The target is a histidine phosphatase family protein from Actinomycetes.

Target sequence: MRLVLLRHGETDLNTRNRFQSQADTPLNAEGRRQARAAAERLTPGRWAAVHASPLVRAVETARPAAERLGLPLSTLDGLRERHLGTVDGLDRTRYAAEDPEAMRRLLTDPDYGPPGGETGAQAHRRFLAALRGLVAADHDGPVLVVTHGGVLNLLRGGLPGGAHGAMVGNCRAVGLDAVLSPDGELQIEGWRWDVAPHECEDGPVAASSPTPNERTPA

Starting minibinder: MILEKDNFKVEAKDGKIYVKLGDDFEEEFDMDPELAENILSVFFDFDPSEEDIKAARKFIKAVKGEN

Co-folded model of the target and the binder:
């Protein structure tokens, strides 16, 4: 089954120097343009379902695609960004100055979770569980899944071949060909990293896209 | 290789990754591409711009392709 994991469109979060994982920030004007442009390239009748994180930036990104495709938009909590708990909303510089050990652990320790938040490992496991649920539904075509950069970046270590080097751009996608193993675990058979979502409509997902905007050095 | 944005700086040099955030956070880490990606993900707040992604890709390439 094909999953097309779309990172939400641009928001104003980047200019605030704050942890904003669960902050319910909407798309900015450019993000709305990106979402419409990505949706316009999708082929009606080619897609089986549209799912999104319940965070407003993901829902707003998914809505033009769902409308274009004539599909209902449903939300899945498992598609949320990594929860940072009490760290969410804090100024990053002040946080690092006040608790440099916690900051170091946030950067380096997949088993560290801020108070009230998730470890990196926890966020990864729940994201994979959401994807397993979608694969188990056995849709008859690609499924659009609108989610967040953080949980997409956590996939990097689990991909066949292991090598990739780029974060996923706004309204750019990770294409996966995935199945369930006999024990119900998610098995990724092929992938593309940082592509336009319409590029995943046809053909097998083999390797990182070699397009002029290729972003995965070995 | 150096990446700077606002009060954040990361440098790959001499087999280490050096991270500075403001005046009071300075740390060094092993030269590990996966660790470098996680560091950049945290400092770009899960919502990197296109310019941020280009800069991050250059930095990761330097960490991986140190010849």
């Amino acid at each position: 089954m094909r999953l097309v994991l779309l990172r939400h469109g641009e928001t104003d979060l980047n200019t605030r120097n704050r942890f904003q994982s669960q902050a319910d920030t909407p798309l900015n004007a450019e993000g709305r343009r990106q979402a419409r442009a990505a949706a316009e390239r999708l082929t009606p009748g080619r897609w089986a379902a549209v799912h999104a994180s319940p965070l407003v930036r993901a829902v707003e990104t998914a809505r033009p695609a769902a409308e274009r495709l004539g599909l209902p938009l449903s939300t899945l909590d498992g598609l949320r960004e990594r929860h940072l708990g009490t760290v969410d909303g804090l100024d990053r510089t002040r946080y690092a100055a006040e608790d440099p050990e916690a900051m170091r652990r946030l950067l380096t320790d997949p088993d560290y979770g801020p108070p009230g938040g998730e470890t990196g490992a926890q966020a990864h496991r729940r994201f994979l569980a959401a994807l397993r649920g979608l694969v188990a539904a056995d849709h008859d075509g690609p499924v659009l899944v609108v989610t967040h950069g953080g949980v997409l970046n956590l996939l990097r270590g689990g991909l066949p071949g292991g090598a990739h080097g780029a974060m996923v751009g706004n309204c750019r996608a990770v294409g996966l060909d995935a199945v369930l193993s006999p024990d119900g675990e998610l098995q990724i058979e092929g992938w593309r990293w940082d592509v336009a979502p319409h590029e995943c409509e046809d053909g097998p997902v083999a390797a990182s896209s070699p397009t002029p905007n290729e972003r995965t050095p070995a | 290789m150096i990446l700077e944005k606002d009060n954040f700086k990361v440098e790959a040099k001499d087999g280490k990754i050096y991270v500075k955030l403001g005046d009071d956070f300075e740390e060094e880490f092993d030269m590990d591409p996966e660790l470098a990606e996680n560091i950049l993900s945290v400092f770009f707040d899960f919502d990197p711009s296109e310019e941020d992604i280009k800069a991050a890709r250059k930095f990761i390439k330097a960490v991986k392709g140190e010849n």

Every structure and effect described here is computed, not measured.

Changing the binder's asparagine 38 to glutamate may make it bind less well than the starting sequence, our working design. Asn38, in the first helix, hydrogen bonds to the backbone of target Leu107, whereas glutamate only grazes that residue. An amide can donate a hydrogen bond and a carboxylate cannot, which probably explains the loss.

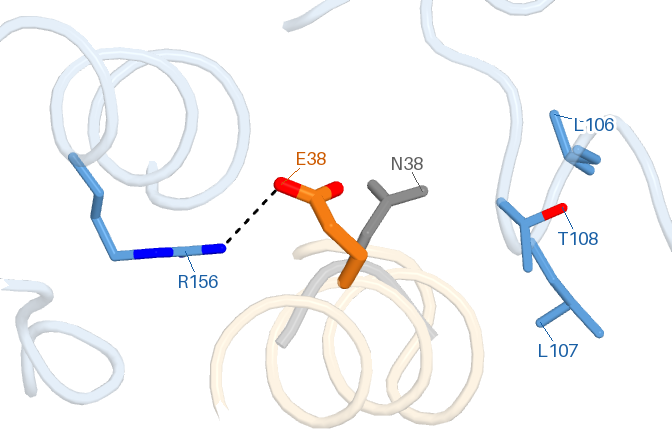
Asparagine 38 to glutamate near target Leu106, Leu107 and Thr108, with the old side chain gray, the new one orange and target residues blue. These views use one predicted model apiece and draw its polar contacts as dashes; the text counts only contacts that most of the models share.

The candidate carrying glutamate 37 to aspartate and aspartate 52 to serine shows essentially no change in predicted affinity. In a shifted pose, the shorter acid keeps the salt bridge to target Arg156 and adds hydrogen bonds to His164 and Gly165, but binder Asp47 loses its salt bridge to target Arg7. The gains and losses may cancel. Neither residue at 52 makes steady contact, and the working design stays.

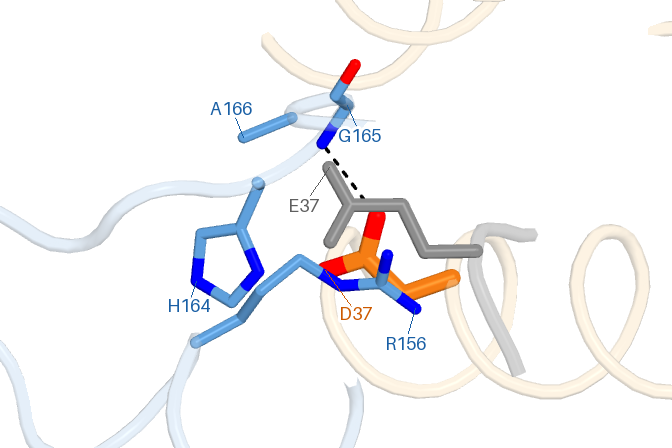
Glutamate 37 to aspartate beside target Arg156, His164 and Gly165.

With phenylalanine 29 to leucine and glutamate 37 to tryptophan, modelled recognition of the target is far poorer. Phe29, on the fourth strand, rests against target Leu107 and Thr108, and leucine loses both contacts. Tryptophan trades the salt bridge for packing on target Arg156, His164 and Gly165, and the binder sits in a different pose. This pair alone cannot say which substitution is responsible.

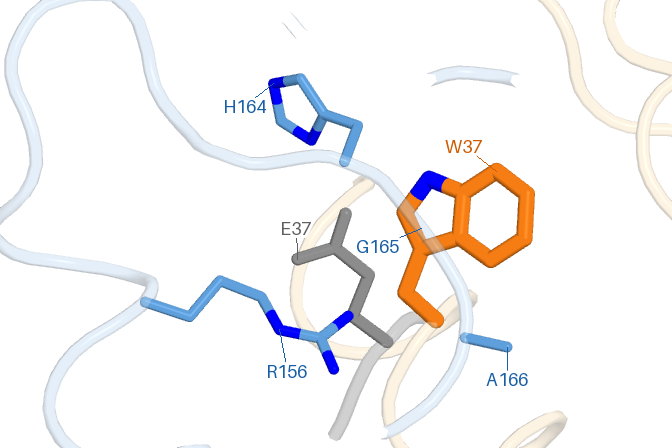
Glutamate 37 to tryptophan with target Arg156, His164, Gly165 and Ala166.

After leucine 21 to histidine, the binder is expected to bind more loosely. From the third strand, Leu21 reaches target Arg92, Thr93, Ala96 and Met103. Histidine keeps Arg92 and Thr93 but loses the nonpolar pair, suggesting that a polar ring suits this greasy patch poorly.

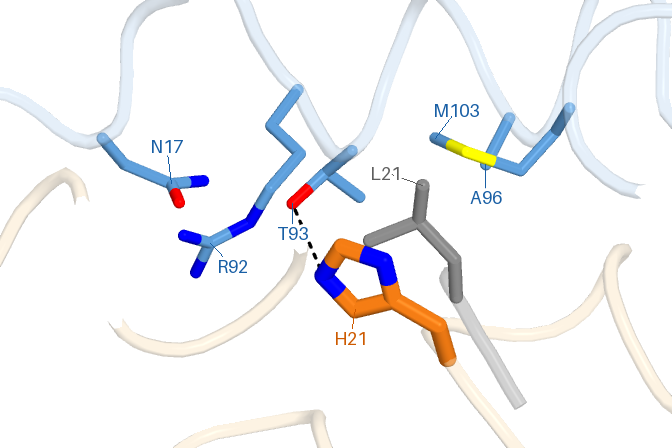
Leucine 21 to histidine among target Arg92, Thr93, Ala96 and Met103.

Predicted binding after phenylalanine 25 to leucine moves downward. The ring, on the fourth strand, covers target Ala96, Pro100, Met103 and Leu107, while leucine reaches only Pro100. Being hydrophobic is apparently not enough without the ring's breadth.

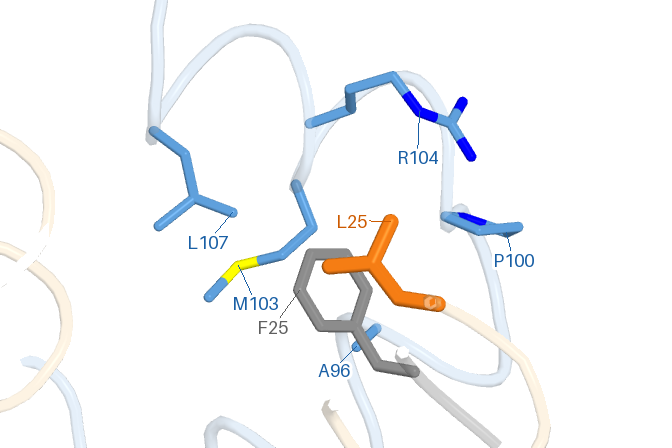
Phenylalanine 25 to leucine against target Ala96, Pro100, Met103 and Leu107.

Combining aspartate 45 to phenylalanine with lysine 61 to isoleucine may weaken binding in the model. Asp45, in the loop between the helices, packs on target Phe19 and hydrogen bonds to the Gln20 backbone. Phenylalanine cannot make that side-chain bond and lies against target Gly149 and Gly150 in a shifted pose. Binder Asp47 also loses target Arg7 and ends up near Glu10, a like charge. Position 61 makes no steady contact either way, so the loop is the likelier cause.

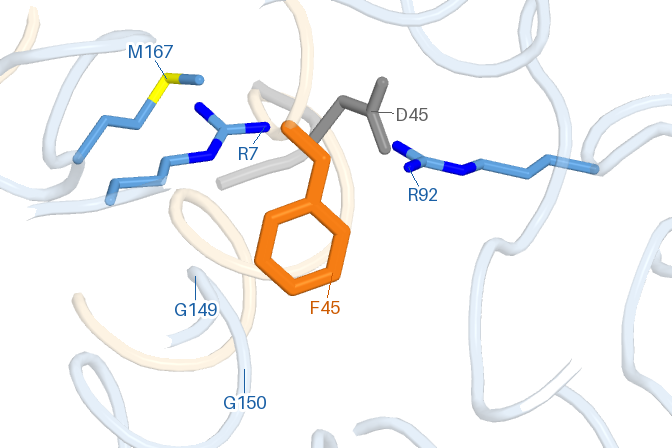
Aspartate 45 to phenylalanine near target Arg7, Gly149 and Gly150, with the old binder laid onto the new pose.

Compared with the working design, the binder carrying leucine 35 to glutamate and glutamate 37 to tryptophan has about the same computed affinity. Position 35, in the first helix, mostly lets go of target Thr108, while tryptophan spreads over Arg156, Gly165, Ala166 and Met167. Binder Glu34 takes over the salt bridge to Arg156, perhaps compensating. The pair is not kept, but tryptophan is tolerable here, which casts suspicion on the earlier leucine at 29.

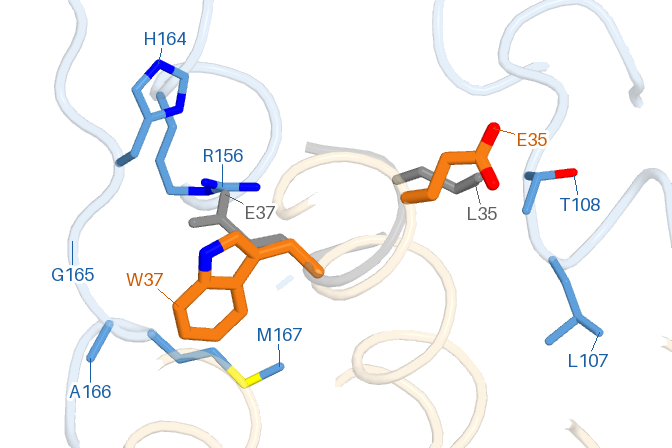
Leucine 35 to glutamate and glutamate 37 to tryptophan with target Thr108, Arg156, Gly165 and Met167.

In the candidate with phenylalanine 25 to leucine and glutamate 37 to proline, predicted recognition is much poorer. No reliable pose emerges, so there are no new contacts to read. Leucine 25 is already costly alone, and proline, lacking a backbone NH, plausibly adds to that by disturbing the first helix.

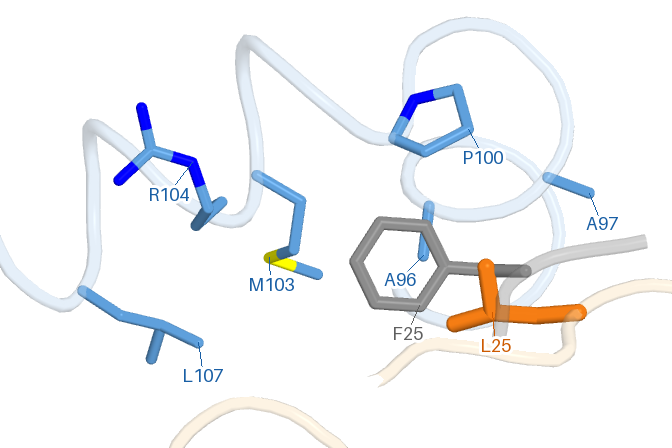
Phenylalanine 25 to leucine with target Ala96, Pro100, Met103 and Leu107.

Following leucine 35 to phenylalanine, the modelled binder likely holds on less tightly. Leucine packs against target Thr108, but the ring finds no lasting contact. Extra bulk seems to fit poorly here, although lost contact may not be the whole story, since the pair containing Glu35 breaks even.

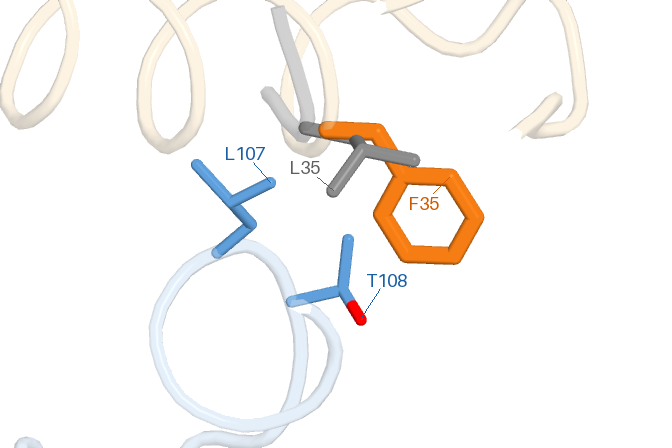
Leucine 35 to phenylalanine next to target Leu107 and Thr108.

Phenylalanine 46 to serine moves computed binding down. This loop residue packs on target Leu84, and serine is presumably too small to replace it. The salt bridge from binder Asp47 to target Arg7 also disappears, so the ring may help position the loop.

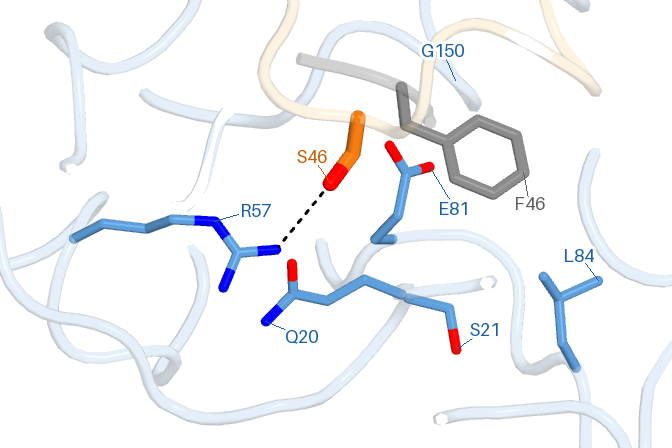
Phenylalanine 46 to serine near target Gln20, Glu81 and Leu84.

Glutamate 37 to methionine together with arginine 57 to lysine may make the binder more potent, according to the prediction. Methionine gives up the salt bridge and only brushes target Arg156. In the second helix, Arg57 hardly reaches target Gly165, whereas lysine packs on Ala166. Elsewhere, binder Lys5 and Asp52 gain hydrogen bonds to target Asn14, and binder Asp6 meets target Asn17. Neither substitution can take the credit alone, but the Glu37 salt bridge appears dispensable. This becomes the working design.

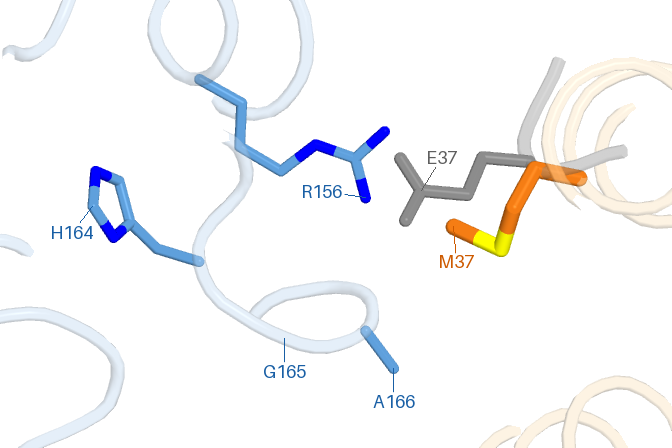
Glutamate 37 to methionine beside target Arg156, His164, Gly165 and Ala166.

Against that working design, the binder with phenylalanine 43 to methionine and proline 48 to lysine shows a predicted loss of affinity. Position 43, ending the first helix, exchanges a backbone hydrogen bond to target Arg92 for packing on Met103 and Leu107. Pro48 hydrogen bonds through its backbone to target Arg7 and packs on Met167, while lysine merely skims Arg16 and Asn170. The pose shifts. A flexible, positive residue may be unwelcome among these arginines, though the two effects cannot be separated.

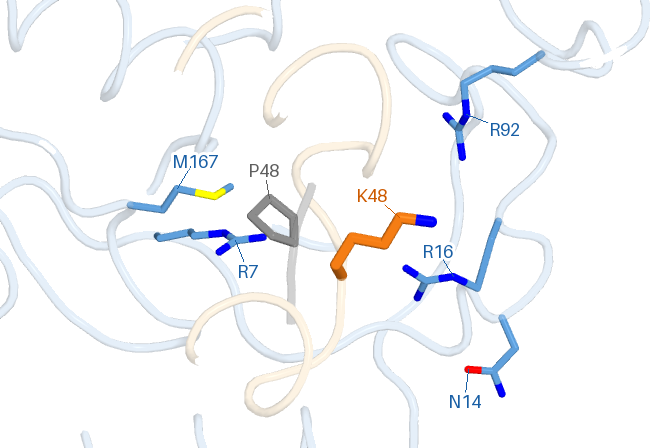
Proline 48 to lysine near target Arg7, Arg16 and Met167.

In the aspartate 45 to asparagine candidate, modelled recognition is better. Aspartate hydrogen bonds to the backbone of target Gln20, and asparagine bonds to the backbones of Leu13 and Arg18 as well. The amide is similar in size but can both donate and accept, which probably suits this exposed backbone. The substitution joins the working design.

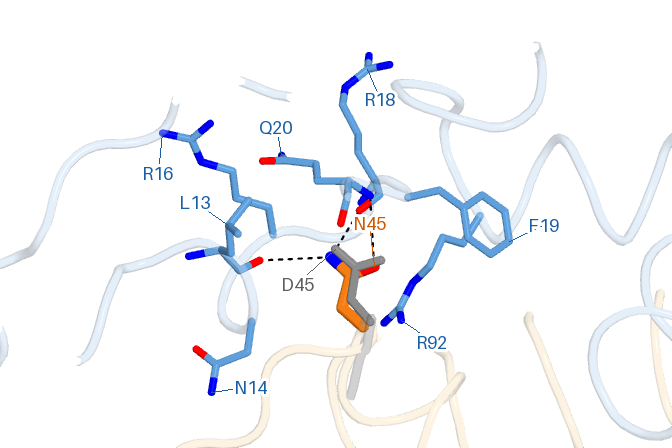
Aspartate 45 to asparagine with target Leu13, Arg18, Phe19 and Gln20.

After phenylalanine 43 to glutamate, the binder is expected to bind far more loosely. Glutamate keeps the backbone hydrogen bond to target Arg92 and even adds a salt bridge to it. However, the pose shifts, and binder Phe8 loses its packing on target Arg92 and Met103. The ring may support the binder's own shape, a job a new charge pair cannot do.

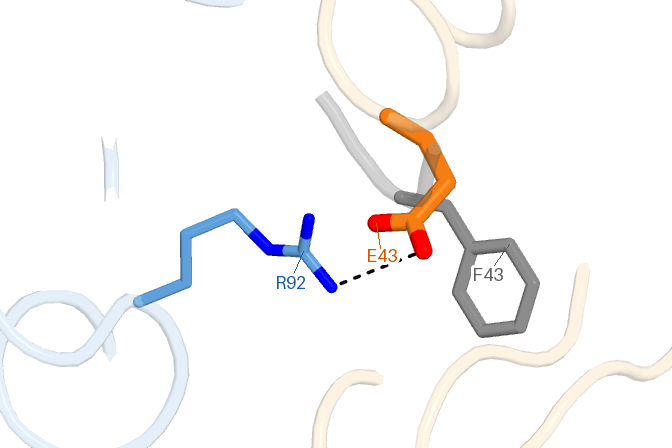
Phenylalanine 43 to glutamate beside target Arg92.

Predicted binding falls sharply with phenylalanine 29 to proline. In the working design the ring lies on target Arg104 and Thr108, and with proline the binder cannot be placed with confidence. Removing the ring and a backbone NH from a strand could damage both interface and fold.

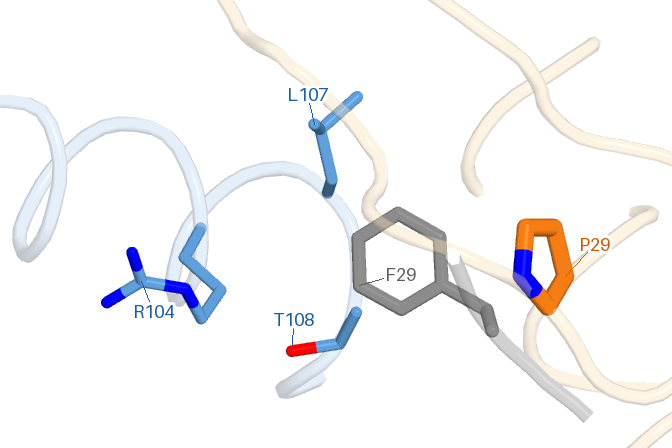
Phenylalanine 29 to proline with target Arg104, Leu107 and Thr108, the variant laid onto the earlier design's pose.

Leucine 21 to lysine may leave the binder far less potent in the model, and no dependable pose is found. Leucine's patch includes target Ala96 and Met103, with Arg92 alongside, so lysine would bring a positive charge onto nonpolar surface near another positive charge. As with histidine, polarity looks like the problem.

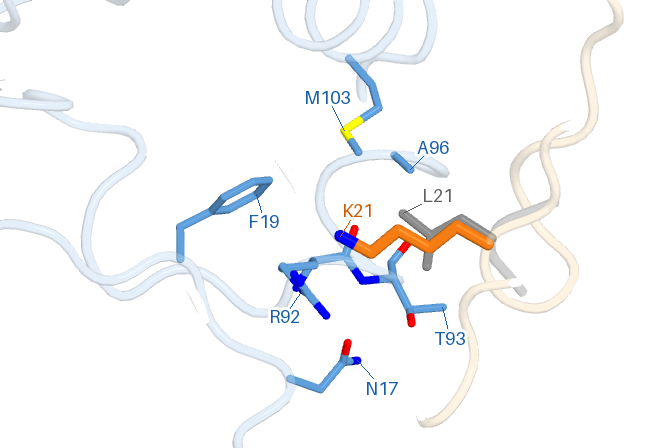
Leucine 21 to lysine with target Arg92, Thr93, Ala96 and Met103, the variant laid onto the earlier design's pose.

The best design overall carries glutamate 37 to methionine, aspartate 45 to asparagine and arginine 57 to lysine. It has a confidently modelled interface and is predicted to bind far better than the start.

Final sequence: MILEKDNFKVEAKDGKIYVKLGDDFEEEFDMDPELAMNILSVFFNFDPSEEDIKAAKKFIKAVKGEN

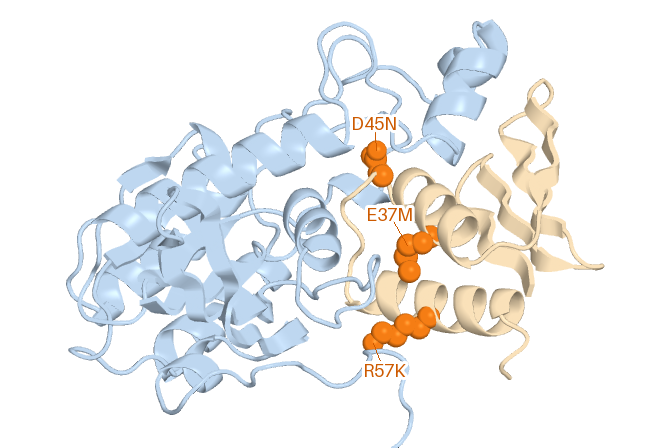
The final complex, with the target pale blue, the binder pale orange and side chains that differ from the start as orange spheres.

The predictions favor nonpolar cover for the target surface from Arg92 to Thr108: leucine at binder position 21, broad aromatic rings at 25 and 29, and leucine over phenylalanine at 35. They also favor phenylalanine at 43 and 46, the latter against target Leu84. Where the target offers backbone, they prefer amides, with Asn38 facing Leu107 and Asn45 facing Leu13, Arg18 and Gln20. Binder Asp47 and Pro48 hold target Arg7 in the best design. Position 37 is more forgiving and does best as methionine, paired with Lys57, packing on target Gly165 and Met167 in the final model. The predictions argue against polar residues at 21, shrinking the aromatics, proline in the fourth strand or first helix, and trading a ring for a salt bridge at 43.